Q: The target is a bacterial gluconokinase, with this sequence: MQAAVVIMGVSGSGKTTVGEALATRLGWVFLDADDFHTPAAKAKMAAGEGLTDADRAPWLARLREALQTQPGGVVLACSALRAAYRDALRAPGVHFAYLRVPRAVLEDRLQHRTHYAGVSLLPSQLDTLEEPAGEADTVTLDVQRSDAPDQLAGRIAGAFALS

The starting design is an 89-residue minibinder: MSEAVRKYAEEIVRVAAKFARENNASNSELAAKVFEEFEKRLGVKLSEADEEELMGKAILELARNPDWSAEEKAREIVELLGEYYERKR

A model of the two together, with the target as the first chain:
Amino acid sequence: MQAAVVIMGVSGSGKTTVGEALATRLGWVFLDADDFHTPAAKAKMAAGEGLTDADRAPWLARLREALQTQPGGVVLACSALRAAYRDALRAPGVHFAYLRVPRAVLEDRLQHRTHYAGVSLLPSQLDTLEEPAGEADTVTLDVQRSDAPDQLAGRIAGAFALS
Amino acid sequence: MSEAVRKYAEEIVRVAAKFARENNASNSELAAKVFEEFEKRLGVKLSEADEEELMGKAILELARNPDWSAEEKAREIVELLGEYYERKR
Repeated sequence: MQAAVVIMGVSGSGKTTVGEALATRLGWVFLDADDFHTPAAKAKMAAGEGLTDADRAPWLARLREALQTQPGGVVLACSALRAAYRDALRAPGVHFAYLRVPRAVLEDRLQHRTHYAGVSLLPSQLDTLEEPAGEADTVTLDVQRSDAPDQLAGRIAGAFALS
Repeated sequence: MSEAVRKYAEEIVRVAAKFARENNASNSELAAKVFEEFEKRLGVKLSEADEEELMGKAILELARNPDWSAEEKAREIVELLGEYYERKR
């Protein structure tokens, strides 16, 4: 049975850094969901257009297939903000780790990037977010400012008894 | 891989790898650059569906080989496109 972990959360939550740390810890492949967007889809998002459900469906299907086909296991960084998106990725052996970061911490992180547009999108992402409360294959990590990515990765690995 | 793809393969790899190094490109940005150079030199246009399939395959292979150089990554993507081109002939 293959195992996979989806690291979910809003922009600025640390999905990529925690996901990379977890993949390194486990010796698993690391995937970033944003890398799976086509050049056309990325251009649409850069122009300020949102992706439609029709745009997302084939992208989610490719991510789901990727989660099921990595012989050594896989970590995927993916916002997965709506339950429907999580359901599209959900399969036996797939776990979700939700990085819940206080808004003030998210704002500080996004303001220190070279692209300050991320802070302006945070309210929209928070409005979109359907927290995975009560979802049996999911763990929520309340992230504090001082938590290091490797510490969070260790908590995720422990929560799902990985490695 | 057809002679047409073979003719341009090394140049596509060189241009895309140079682009990736100069821009600290992500795997997806490198793949997009290879697609662009391939389309230009071969005089073809990838359909949206084929672009989606090829991007997914490229990203999986590159992610499985994180230690590859930009040249090795670009070469892999050119090979994927070459296989696609052969199927369409």

How does it sit on the target?

A: The structures and outcomes here are all predictions, with no measured affinities behind them. The binder presents helices 2 and 3. From helix 2, S28 hydrogen-bonds to target D35 and K42, and A32 rests against target P39. Along helix 3, E51 meets target T38 and P39, while E52 lies against target T38 and P58 and has a backbone hydrogen bond with target R62. The binder's M55, I59 and L60 gather around target F36, and its R64 hydrogen-bonds to target Q70. This design is the current lead.

Q: What happens with S28T and E52Q together?

A: The mutant underperforms the current lead in silico by a wide margin. Neither new residue can be placed reliably against the target, so the fate of the old contacts is unclear. Threonine adds a branch where serine bonded to target D35 and K42, and glutamine removes a negative charge near target R62. Either could matter, and the pair cannot tell us which.

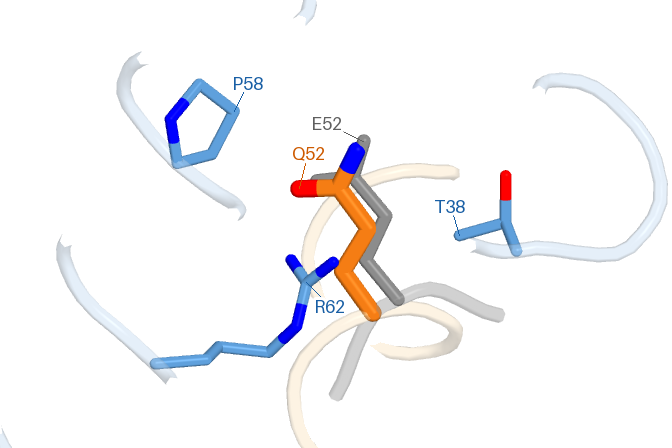
E52Q is shown with target T38, P58 and R62, with the old side chain gray, the new one orange and target residues blue. Each close-up shows one of several predicted models, with close polar atoms joined by dashes; some don't hold up in repeat predictions, and the text doesn't count them.

Q: How about K7R, in helix 1?

A: It comes out about level with the current lead. Neither lysine nor arginine keeps in contact with the target, and the positive charge is preserved, which probably explains the indifference. K7 stays.

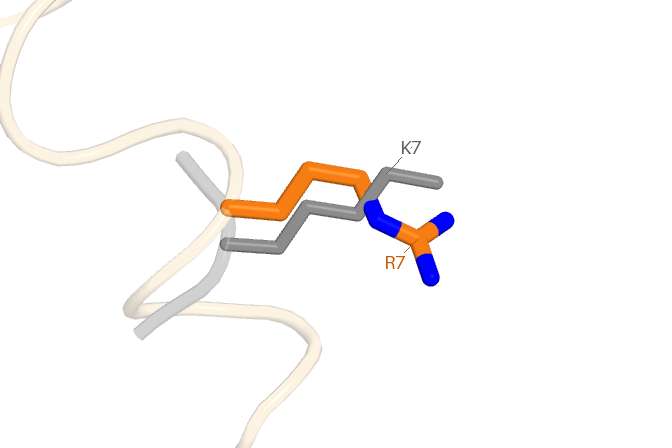
K7R is shown, with no target residue near enough to draw.

Q: And K73R with I77V, in helix 4?

A: That pair underperforms in silico and is dropped. Neither position engages the target before or after, although binder E51 loses its contact with target T38. The smaller valine might loosen the binder's own packing, but the contacts offer no clear explanation, and the edits cannot be separated.

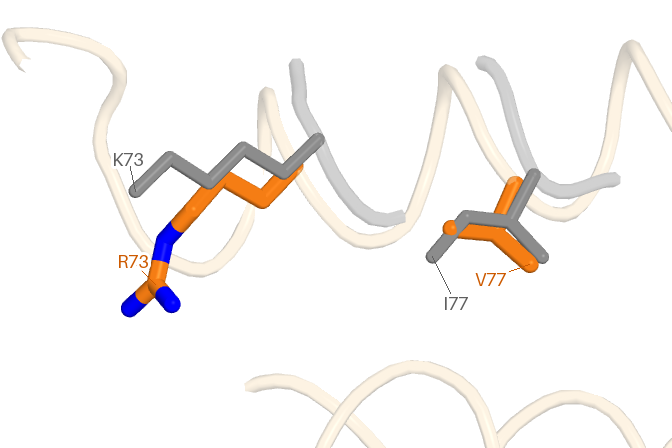
K73R and I77V are shown, with no target residue close by.

Q: What do G56W and L60V do in helix 3?

A: Together they underperform heavily in silico. G56 only grazes target F36 and R62, whereas tryptophan presses against both and reaches target L63 and A66. Meanwhile, shortening L60 to valine keeps target F36 but gives up L31 and A66, and binder E52 loses target P58. The large ring may displace the helix, or the lost leucine contacts may be the cost. Added contact at one position does not guarantee a better design.

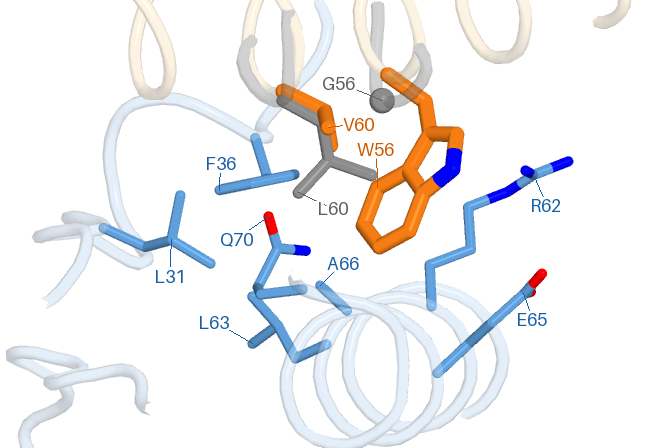
G56W and L60V are shown with target L31, F36, R62, L63, E65, A66 and Q70.

Q: What about G56Q alone?

A: This mutant also falls far short, underperforming the current lead in silico. Glutamine settles against target F36 and R62, and binder S28 gains a backbone hydrogen bond with target D35. However, the binder's E51, E52 and L60 lose target T38, P58 and A66, respectively. Losses spread along helix 3 suggest that a long side chain at 56 disturbs how the whole helix sits.

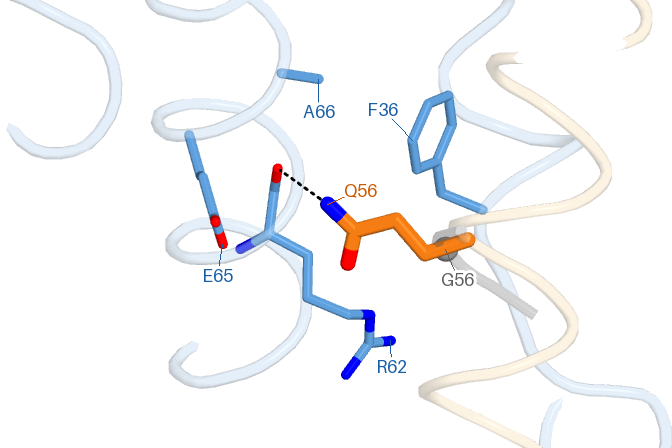
G56Q is shown with target F36, R62, E65 and A66.

Q: How does E52G fare?

A: It outperforms the starting design in silico and becomes the current lead. Glutamate lay against target T38 and P58, with a backbone hydrogen bond involving target R62; glycine merely brushes T38 and R62. The contacts alone do not explain the gain. Perhaps fitting a charged side chain here costs more in crowding and lost hydration than it returns.

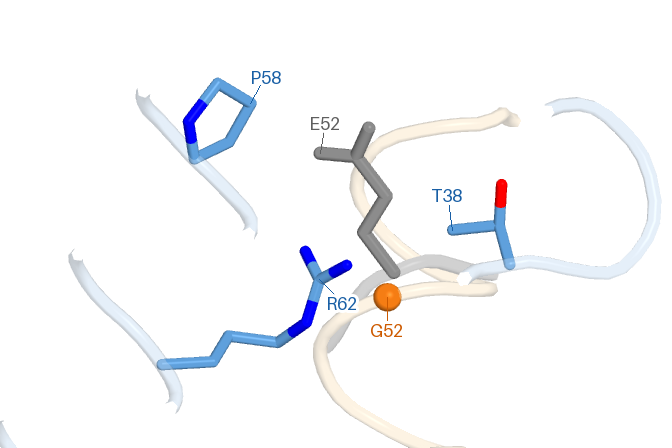
E52G is shown with target T38, P58 and R62.

Q: With G52 carried forward, what comes of G52A plus M55F?

A: The result is a large underperformance in silico. Alanine makes firmer contact with target R62. Methionine at 55 lay against target F36 and P39, while phenylalanine leaves F36 and meets H37, T38 and P39. Binder S28 also loses its hydrogen bond to target D35. Extra bulk at both positions may shift the binder, though neither edit can be blamed alone.

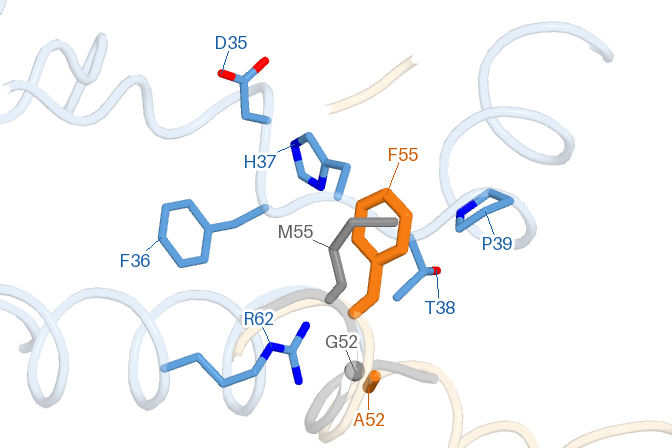
M55F and G52A are shown with target D35, F36, H37, T38, P39 and R62.

Q: Suppose A49E is combined with G52E?

A: In silico, the mutant underperforms the current lead. Position 49, in helix 3, has no lasting target contact as either residue. The restored glutamate at 52 touches target T38, P58 and R62, but binder M55 loses target F36. This fits the idea that 52 is best left without a side chain, although A49E could contribute by adding charge to an already acidic stretch.

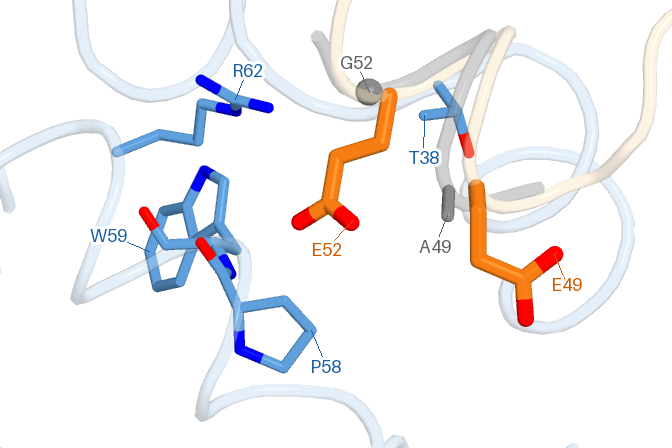
G52E and A49E are shown with target T38, P58, W59 and R62.

Q: What about S28G together with G56T?

A: This pair outperforms in silico, and both edits join G52 in the current lead. At 28, serine's hydrogen bonds to target D35 and K42 give way to a backbone hydrogen bond with D35, and binder S26 gains its own bond to that aspartate. At 56, where glycine skimmed target F36, threonine rests against the ring and hydrogen-bonds to target R62.

Threonine offers a methyl group and a hydroxyl on a short frame, which plausibly suits an aromatic ring beside an arginine better than glutamine or tryptophan does. Still, those were tried with E52 present, and neither new edit is isolated, so the credit belongs to the pair.

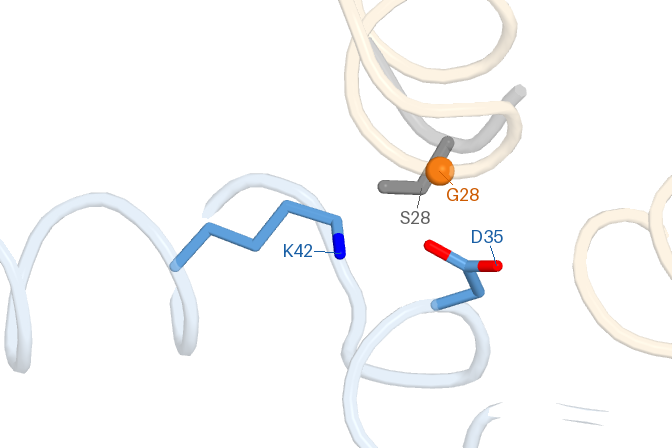
S28G is shown with target D35 and K42.

Q: What does K18E do, in helix 1?

A: It underperforms the current lead in silico. Neither residue holds a contact with the target, so the interface gives no explanation. Reversing the charge might upset electrostatics within the binder, but that is conjecture.

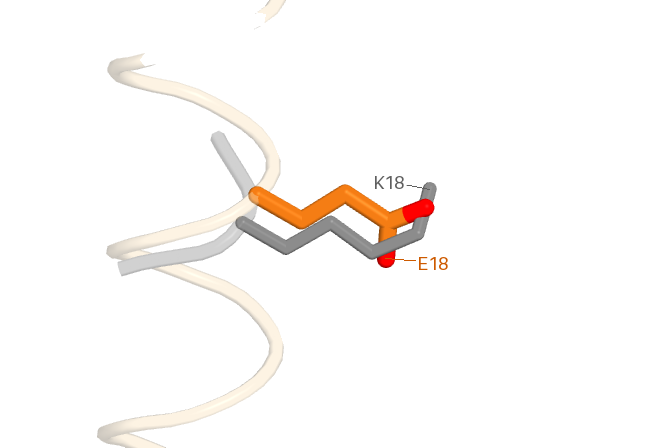
K18E is shown, with no target residue within drawing range.

Q: And M55F by itself?

A: On its own, it underperforms in silico. Phenylalanine keeps methionine's contacts with target F36 and P39 and adds H37 and T38, while binder E51 gains a hydrogen bond to the backbone of target A40. Those gains do not account for the outcome. Both mutants carrying F55 lose ground, suggesting that flexible methionine fits this surface more comfortably than a rigid ring.

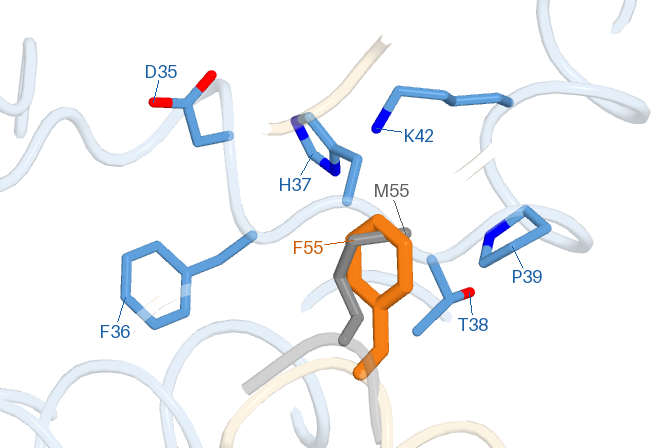
M55F is shown with target D35, F36, H37, T38, P39 and K42.

Q: How does S26N, in the loop before helix 2, compare?

A: It roughly matches the current lead, and S26 is kept. Serine hydrogen-bonds to target D35, whereas asparagine hardly reaches it. That bond therefore seems dispensable, perhaps because the binder also meets D35 elsewhere.

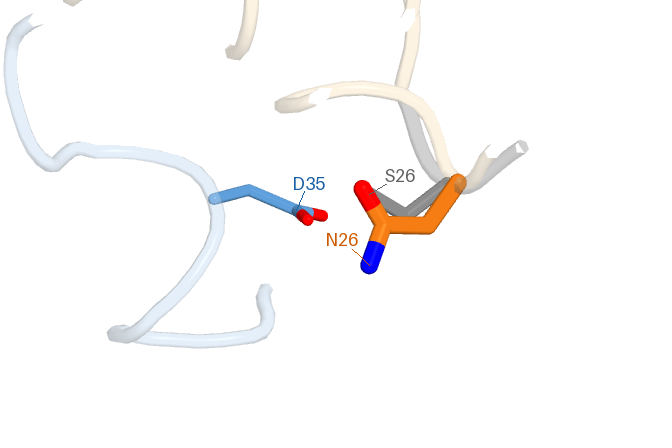
S26N is shown with target D35.

Q: What about R14E with R89Q?

A: There is essentially no change in silico, and neither edit is adopted. Position 14 in helix 1 and position 89 at the binder's end make no sustained target contact, before or after. Since this pair removes positive charge without apparent cost, net charge alone is unlikely to explain K18E.

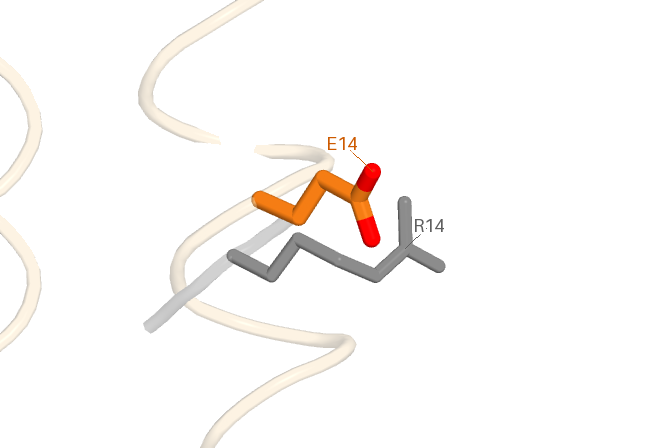
R14E is shown, with no target residue near enough to include.

Q: How do A32L and R64G work out?

A: The mutant underperforms in silico. Leucine touches target P39 and K42, just as alanine does in the current lead, while glycine at 64 forfeits the hydrogen bond to target Q70. Elsewhere, binder E48 picks up target A40 and binder M55 loses target P39. The missing bond, a more flexible helix 3 or crowding by leucine could each be responsible.

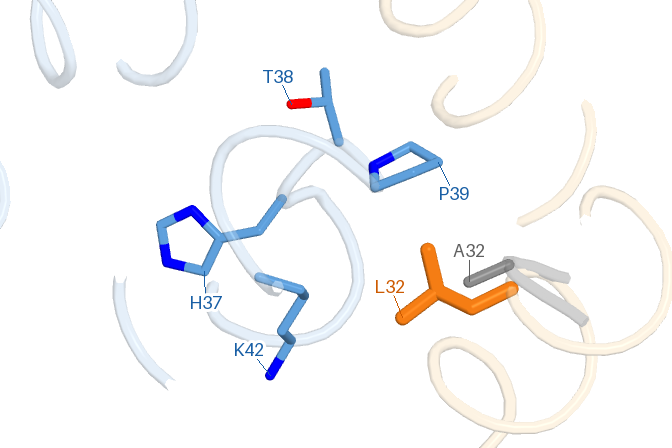
A32L is shown with target H37, T38, P39 and K42.

Q: And A63K, in helix 3?

A: Against the current lead, it underperforms in silico. Alanine makes only glancing contact with target V29, F30 and L31. Lysine hydrogen-bonds to the backbone of F30 and lies along L31, and binder G52 gains a backbone hydrogen bond with target R62. But binder R64 loses its bond to target Q70, possibly because the neighbouring positive charge pushes it aside. The exchange appears unfavorable.

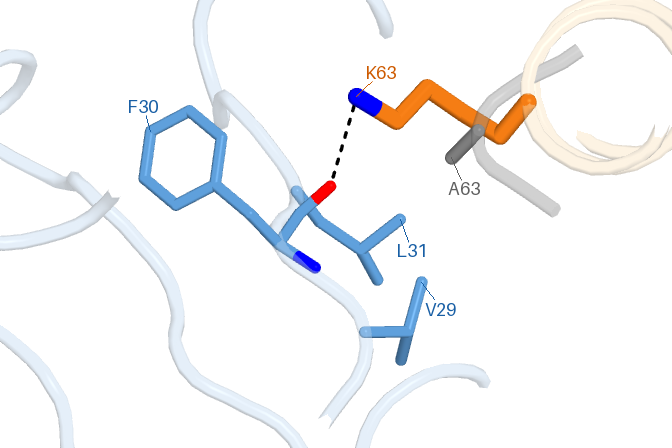
A63K is shown with target V29, F30 and L31.

Q: Which design is best overall?

A: The one carrying S28G, E52G and G56T, which far outperforms the start in silico and has a confidently predicted interface. Its sequence is: MSEAVRKYAEEIVRVAAKFARENNASNGELAAKVFEEFEKRLGVKLSEADEGELMTKAILELARNPDWSAEEKAREIVELLGEYYERKR

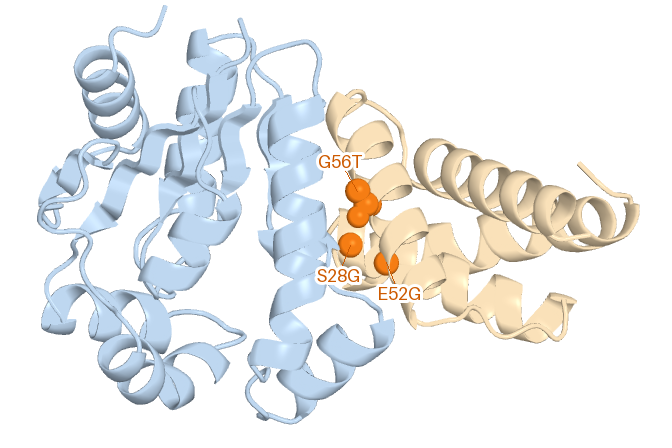
The whole final complex is shown, with the target pale blue, the binder pale orange and side chains that differ from the start as orange spheres.

Q: So what does this target want from a binder?

A: The predictions favor a close, largely hydrophobic fit over target F36 and P39. The binder's M55, T56 and I59 cover F36, its A32, F35, E51 and M55 surround P39, and its L60 meets target L31. Hydrogen bonds frame this patch: binder S26 and G28 with target D35, binder T56 with target R62, and binder R64 with target Q70.

On the binder, they favor glycine at 52, flexible methionine at 55, and glycine at 28 paired with a short, hydroxyl-bearing threonine at 56. Keeping leucine at 60 and arginine at 64 looks prudent, though neither is edited alone, while 26 tolerates asparagine. They argue against long side chains at 56, phenylalanine at 55 and lysine at 63, even though each adds contacts, and against assuming that edits away from the interface, such as K18E, come free.